User: The target is a plant-specific transcription factor YABBY family protein from Mesangiospermae, possibly a single domain of it.

Target sequence: MIYCHNYNHVIPCLHCHPHSYIRMVQHLIERCLLLYMNRQQCVKALAKYASIRPCITITVWRELEKENKDFFEAYFQALSLQAFYGHI

Starting minibinder: MPSREERRRDLDEIFARARERIEREGLSGDDAVGEFEDALSEFASQHGMTLEEALLFMAEEAQQ

In silico complex, binder last:
């Protein structure tokens, strides 16, 4: 018997609804990507504000990279440009 | 009473504005993490939600 330890019952629990939980993490990562965040920044934000364990965020990020290789290549290129223009 | 579509649009606009601020000001590192928190908090405040309720709204969007 898997017990749900999320007392609020508002946010999906990994034990009770693993697919919904993973999709939430994926969606939150996508929101972080809109803000030009790298993996470490995303891990930090999701741990602090959504109480998501870093290992889960890292795992979902890696799966997104594997499934979306061209996007992430372009994304990291855009991050480099953002850092450059921000110094000027 | 705002519809789900209106709330989704509001969330997208808030994140779009945060993205524009980051681009304009060259924000990085912890500043970008702060923009994420600010965007989430702004959405929650705009609709009378807690952060948990705002996160649930985003999780439900992920199911579509």
């Amino acid at each position: 018997m898997i017990y749900c330890h999320n007392y609020n019952h508002v946010i999906p629990c990994l034990h009770c609804h693993p697919h919904s939980y993973i999709r939430m993490v994926q969606h939150l990562i996508e929101r972080c990507l809109l803000l030009y965040m790298n993996r470490q920044q995303c891990v930090k934000a999701l741990a602090k504000y959504a109480s998501i364990r870093p290992c889960i965020t890292i795992t979902v990020w890696r799966e997104l990279e594997k499934e979306n290789k061209d996007f992430f290549e372009a994304y990291f290129q855009a991050l480099s440009l953002q850092a450059f223009y921000g110094h000027i | 009473m705002p519809s789900r579509e209106e709330r989704r649009r509001d969330l997208d606009e808030i994140f779009a504005r945060a993205r524009e601020r980051i681009e304009r000001e060259g924000l990085s590192g912890d500043d970008a993490v702060g923009e994420f928190e600010d965007a989430l908090s702004e959405f929650a405040s705009q609709h009378g939600m807690t952060l948990e309720e705002a996160l649930l709204f985003m999780a439900e969007e992920a199911q579509q």

All structures and binding outcomes here are computed predictions, untested by experiment.

What does R19L do in the binder's first helix?

Model: It gives a far poorer predicted binder. Binder R19 lies against target Y36 and hydrogen-bonds to both that residue and the backbone of target L34. Leucine's side chain cannot form these bonds, which may matter in this design, and the variant has no reliable pose. The starting design remains the template, the best so far, on which each step builds.

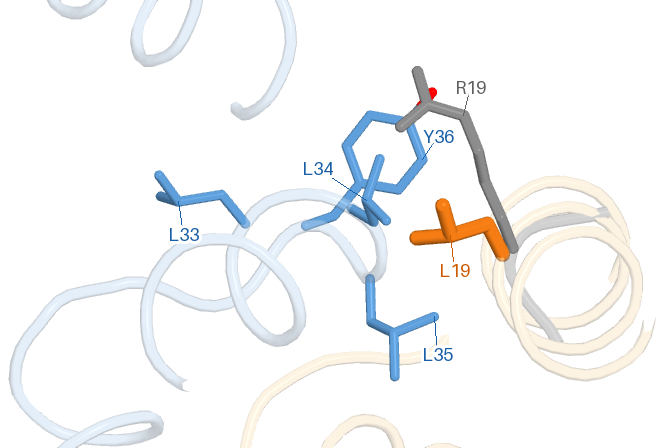
R19L is overlaid on the earlier pose near target L33, L34, L35 and Y36, with the old side chain gray, the new one orange and target residues blue. Dashes in these pictures mark polar contacts in a single prediction; the text goes by what most predictions agree on, which may be fewer bonds.

User: What about D12L, in the same helix?

Model: This substitution is predicted to be very harmful. Binder D12 forms a salt bridge with target R31, and the leucine variant cannot be placed confidently. Removing the arginine's charge partner is a plausible cause.

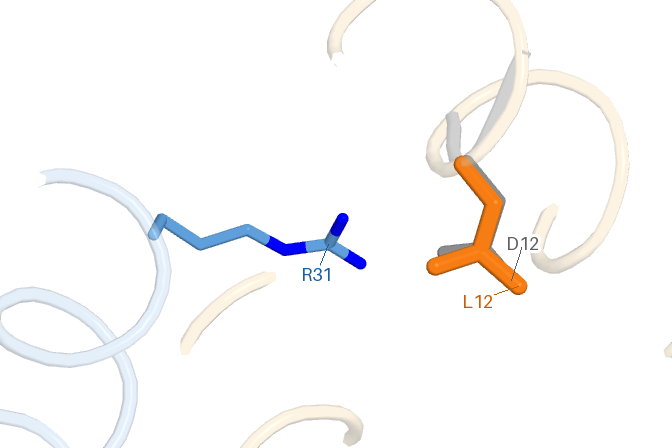
D12L is overlaid on the earlier pose beside target R31.

User: How does D12E+Q63E fare?

Model: By the model, it is much less likely to bind. Glutamate keeps the charge of D12 but may be too long for the bridge to target R31, while Q63E adds a charge where the binder's tail meets target S20. No dependable pose emerges, and neither substitution can be blamed alone.

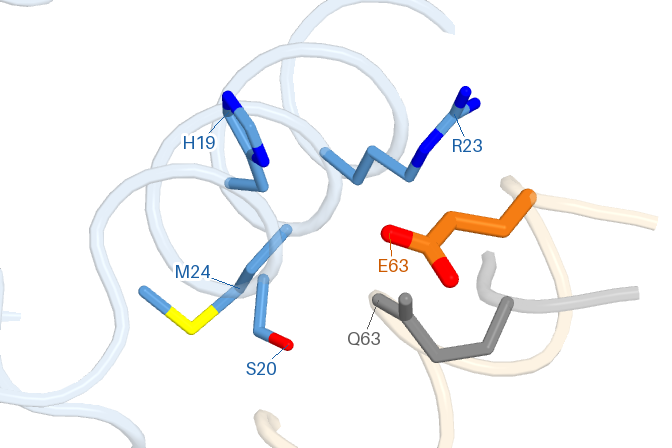
Q63E is overlaid on the earlier pose near target H19, S20, R23 and M24.

User: And D12Y?

Model: It is a far poorer predicted binder. Tyrosine is bulky and neutral, so it cannot replace the salt bridge to target R31, and the pose is again uncertain. Together, these variants suggest that the site suits a short acidic side chain.

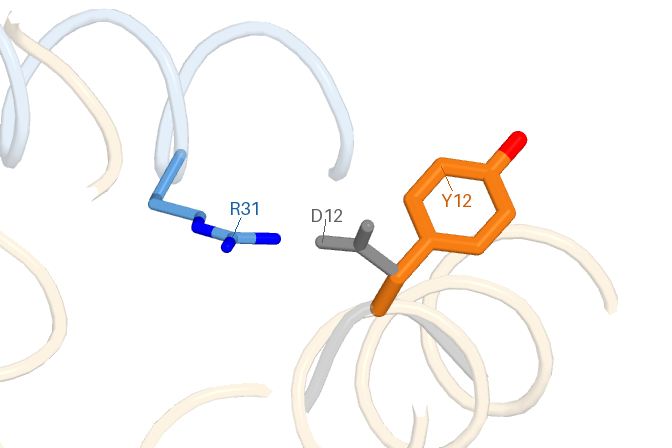
D12Y is overlaid on the earlier pose next to target R31.

User: What happens with E53L, in the third helix?

Model: It is predicted to be harmful, so the template stays. Binder E53 has no consistent contact with the target, and the variant finds no convincing pose. The contacts do not explain the loss.

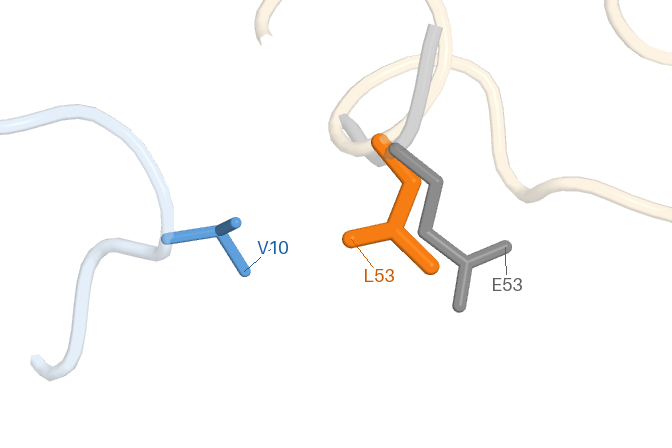
E53L is shown with target V10.

User: What does A32Q+A62P do?

Model: The pair gives a better predicted binder and becomes the template. In the second helix, binder A32 only grazes target L35 and M37. The longer, polar Q32 rests against target M37 and Q41 and hydrogen-bonds to Q41 and the Y36 backbone. In the tail, P62 gives up alanine's contacts with target R23 and H27. Binder I22 also loses a backbone hydrogen bond to target Q82, and binder R8 nears the like charge of target R31. The glutamine's bonds may outweigh these costs, but neither substitution is tested alone.

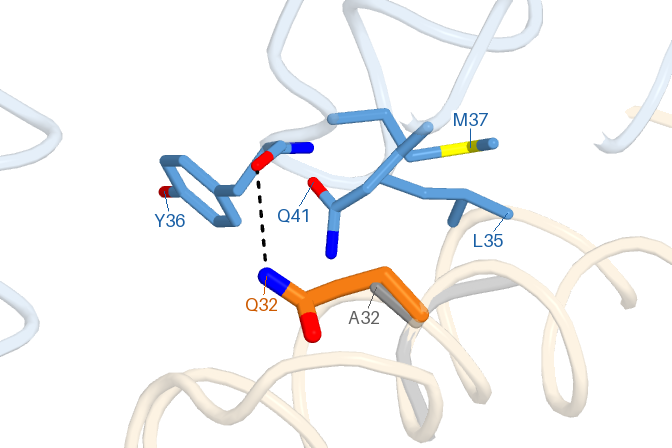
A32Q is shown with target L35, Y36, M37 and Q41.

User: How about I22L, in the first helix?

Model: It is predicted to be helpful and is carried forward. Isoleucine touches target L35 and Y36, whereas leucine keeps only L35, and binder Q32 now settles against Y36. The different branching may leave the glutamine more room.

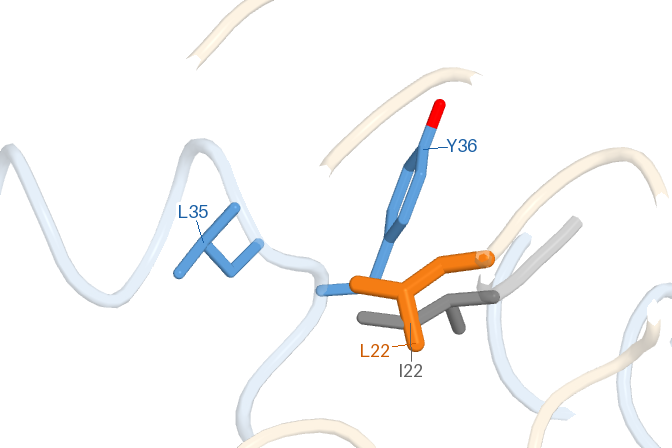
I22L is shown beside target L35 and Y36.

User: And L11P+E37D?

Model: The model makes this variant far less likely to bind. In the template, binder L11 leans on target R31, and binder E37 touches and hydrogen-bonds to target Y49. The variant has no trustworthy pose. Proline may disrupt the first helix, and aspartate may fall short of the tyrosine, but this step cannot separate the two.

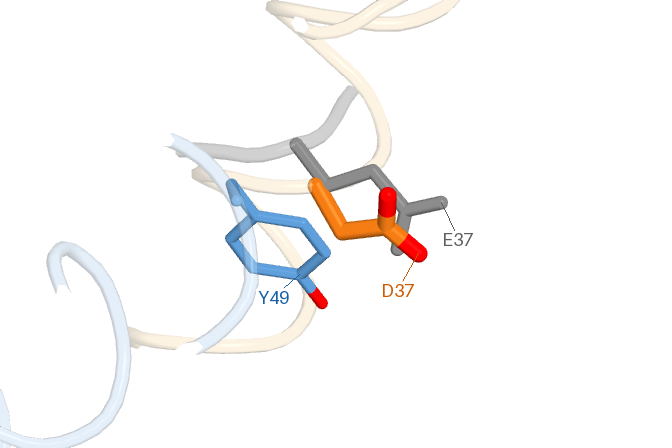
E37D is shown with target Y49.

User: What comes of L56Q, in the third helix?

Model: It is predicted to be harmless, but without a gain it is not kept. Both side chains touch target V10, so that contact seems not to require leucine. A salt bridge appears between binder E61 and target R23, with no net benefit.

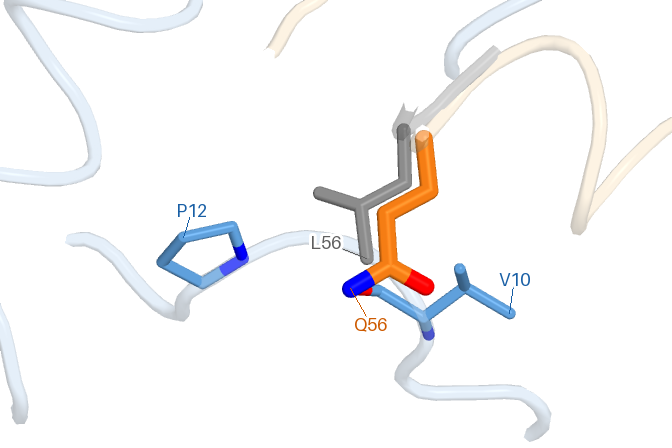
L56Q is shown near target V10 and P12.

User: What about S28D, in the loop after the first helix?

Model: By the model, it is about as likely to bind, and the template stands. Serine just brushes target H87 and aspartate makes no lasting contact, so little seems to be at stake.

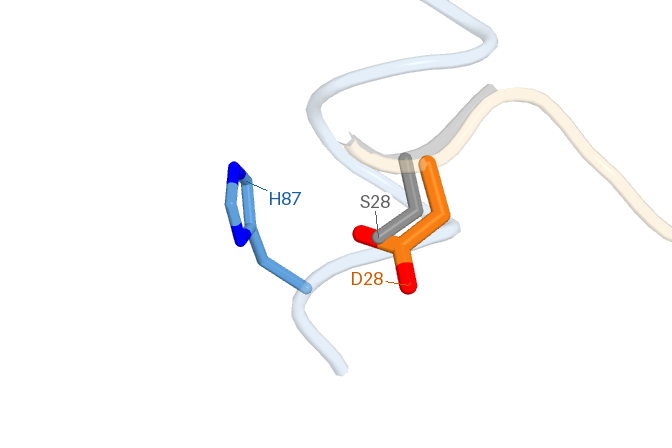
S28D is shown with target H87.

User: How does E35M do in the second helix?

Model: It is a comparable predicted binder and is not adopted. Either side chain only skims target L35. Binder S28 gains contact with target G86, while binder G29, D30 and Q32 respectively lose a backbone hydrogen bond to target Q41, a salt bridge to K44 and packing against Y36. These shifts appear tolerable.

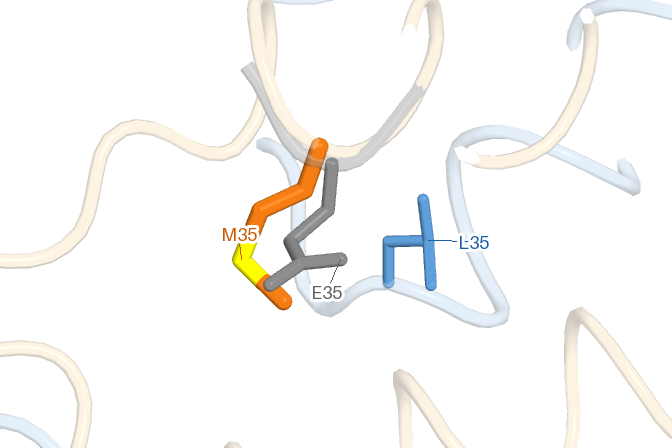
E35M is shown beside target L35.

User: And E23R, in the first helix?

Model: This is predicted to be harmless, leaving the template as it is. Binder E23 contacts and hydrogen-bonds to target Y36, while arginine hardly reaches target Y36 and Q82. New packing of binder V33 on target K44 and binder F36 on target A45 may compensate.

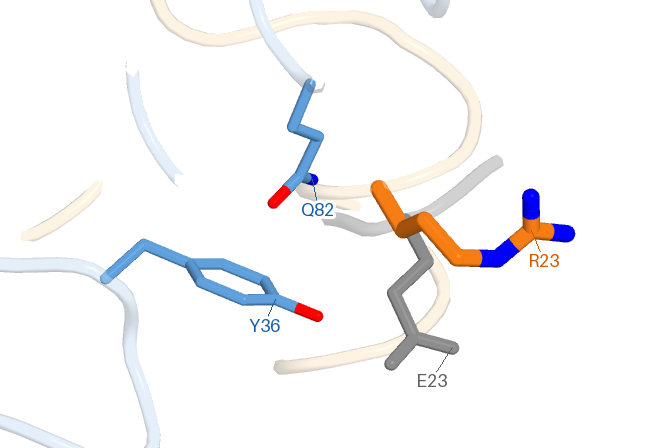
E23R is shown with target Y36 and Q82.

User: What does L56I+E60N do in the third helix?

Model: The pair yields a similar predicted binder and is not kept. Binder I56 adds target I11 to the existing V10 contact. Binder E60 grazes target H27, and N60 grazes M24 as well, while binder V33 loses target A45. These look like minor exchanges.

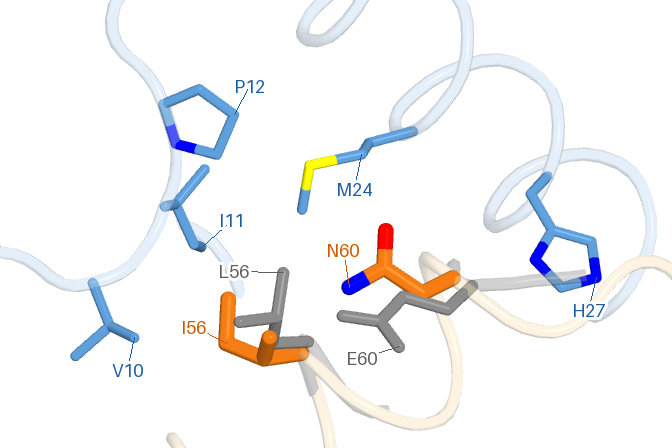
L56I+E60N is shown with target V10, I11, P12, M24 and H27.

User: What about R19V?

Model: It is about as likely to bind, by the model, and the template retains R19. Valine still touches target Y36 but loses the hydrogen bonds to it and to L34. Binder F36 gains target A45, and binder M58 loses target L28. Given the R19L result, perhaps Q32 now secures this region, but both the template and the side chain differ between those steps.

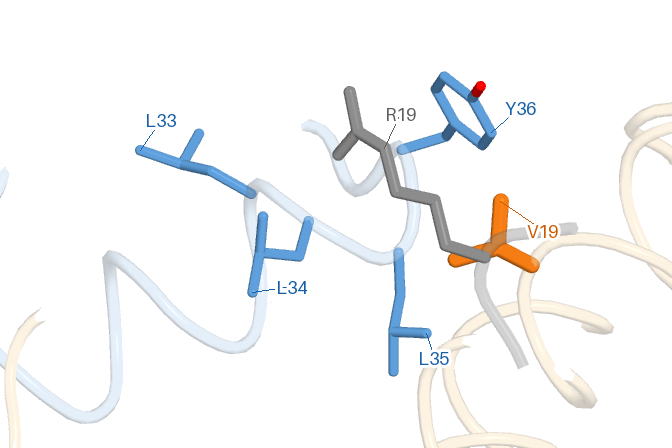
R19V is shown near target L33, L34, L35 and Y36.

User: How does Q63P fare in the tail?

Model: It is a better predicted binder and becomes the template. Binder Q63 has no stable contact by this stage, whereas P63 lies against target E30, R31 and L34. Binder L56 and E60 gain target M24, the binder's E61 backbone hydrogen-bonds to target R31, and binder R8 no longer crowds that arginine. The rigid ring probably helps seat the tail along the target helix.

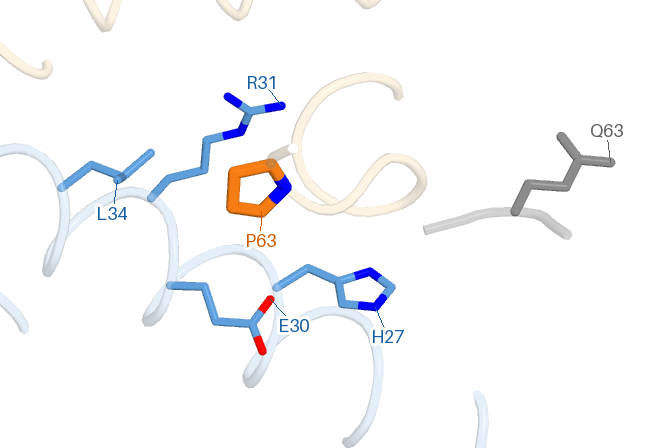
Q63P is shown with target H27, E30, R31 and L34, with the old binder overlaid on the new pose.

User: And E52W, in the third helix?

Model: It is predicted to be harmless but is not carried forward. Tryptophan touches target V10 just as glutamate does, and its large ring apparently finds nothing more to grip.

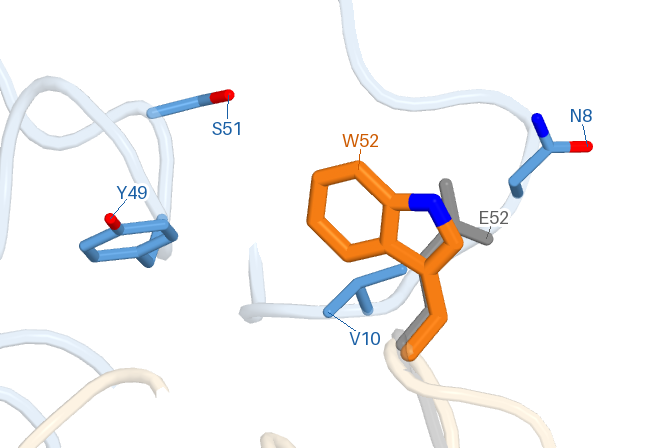
E52W is shown near target N8, V10, Y49 and S51.

User: What does F15D do in the first helix?

Model: The model makes it less likely to bind, so F15 stays. The binder's ring covers target R31, L34 and L35. Aspartate keeps L34 and forms a salt bridge with R31, but binder D12 loses its own bridge. Binder L56 and M58 also lose target M24 and L28, respectively, despite new packing elsewhere. Trading one bridge for another probably cannot repay the lost hydrophobic cover.

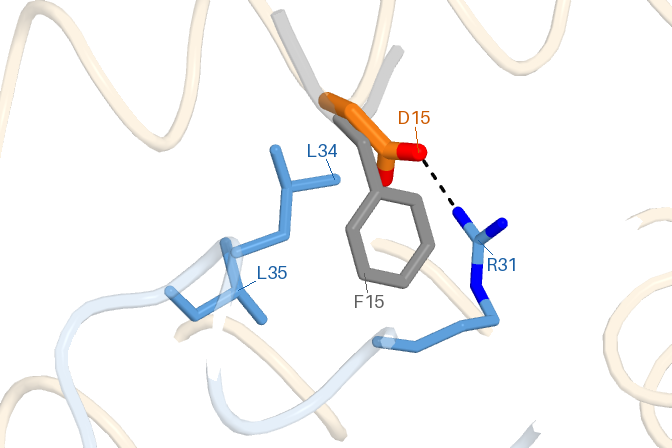
F15D is shown with target R31, L34 and L35.

User: Which design is best overall?

Model: The template carrying I22L+A32Q+A62P+Q63P is a far better predicted binder than the start, with a confidently modelled interface.

Its sequence: MPSREERRRDLDEIFARARERLEREGLSGDDQVGEFEDALSEFASQHGMTLEEALLFMAEEPPQ

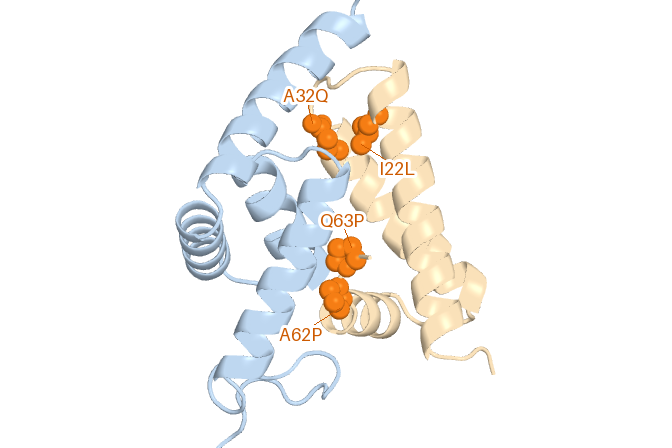
The final complex shows the target in pale blue and the binder in pale orange, with substituted side chains as orange spheres.

User: What does this target want from a binder?

Model: The predictions favor covering the target's R31 to M37 stretch with a short acid at binder position 12, a large hydrophobic ring at 15, leucine at 22 and proline at 63. They also favor a hydrogen-bonding glutamine at 32, though its evidence is shared with A62P. Binder F36 and E37 meet target Y49, and the third helix covers target M24 and L28, but most of these contacts are not tested singly.

Binder positions 23, 28, 35, 52, 56 and 60 tolerate the substitutions tried, without predicted gain. Arginine is the safer choice at 19, although valine is tolerated in a later template. The predictions argue against replacing binder D12, putting an acid at 15, placing leucine at 19 or 53, and combining a helix-breaking proline at 11 with a shorter acid at 37.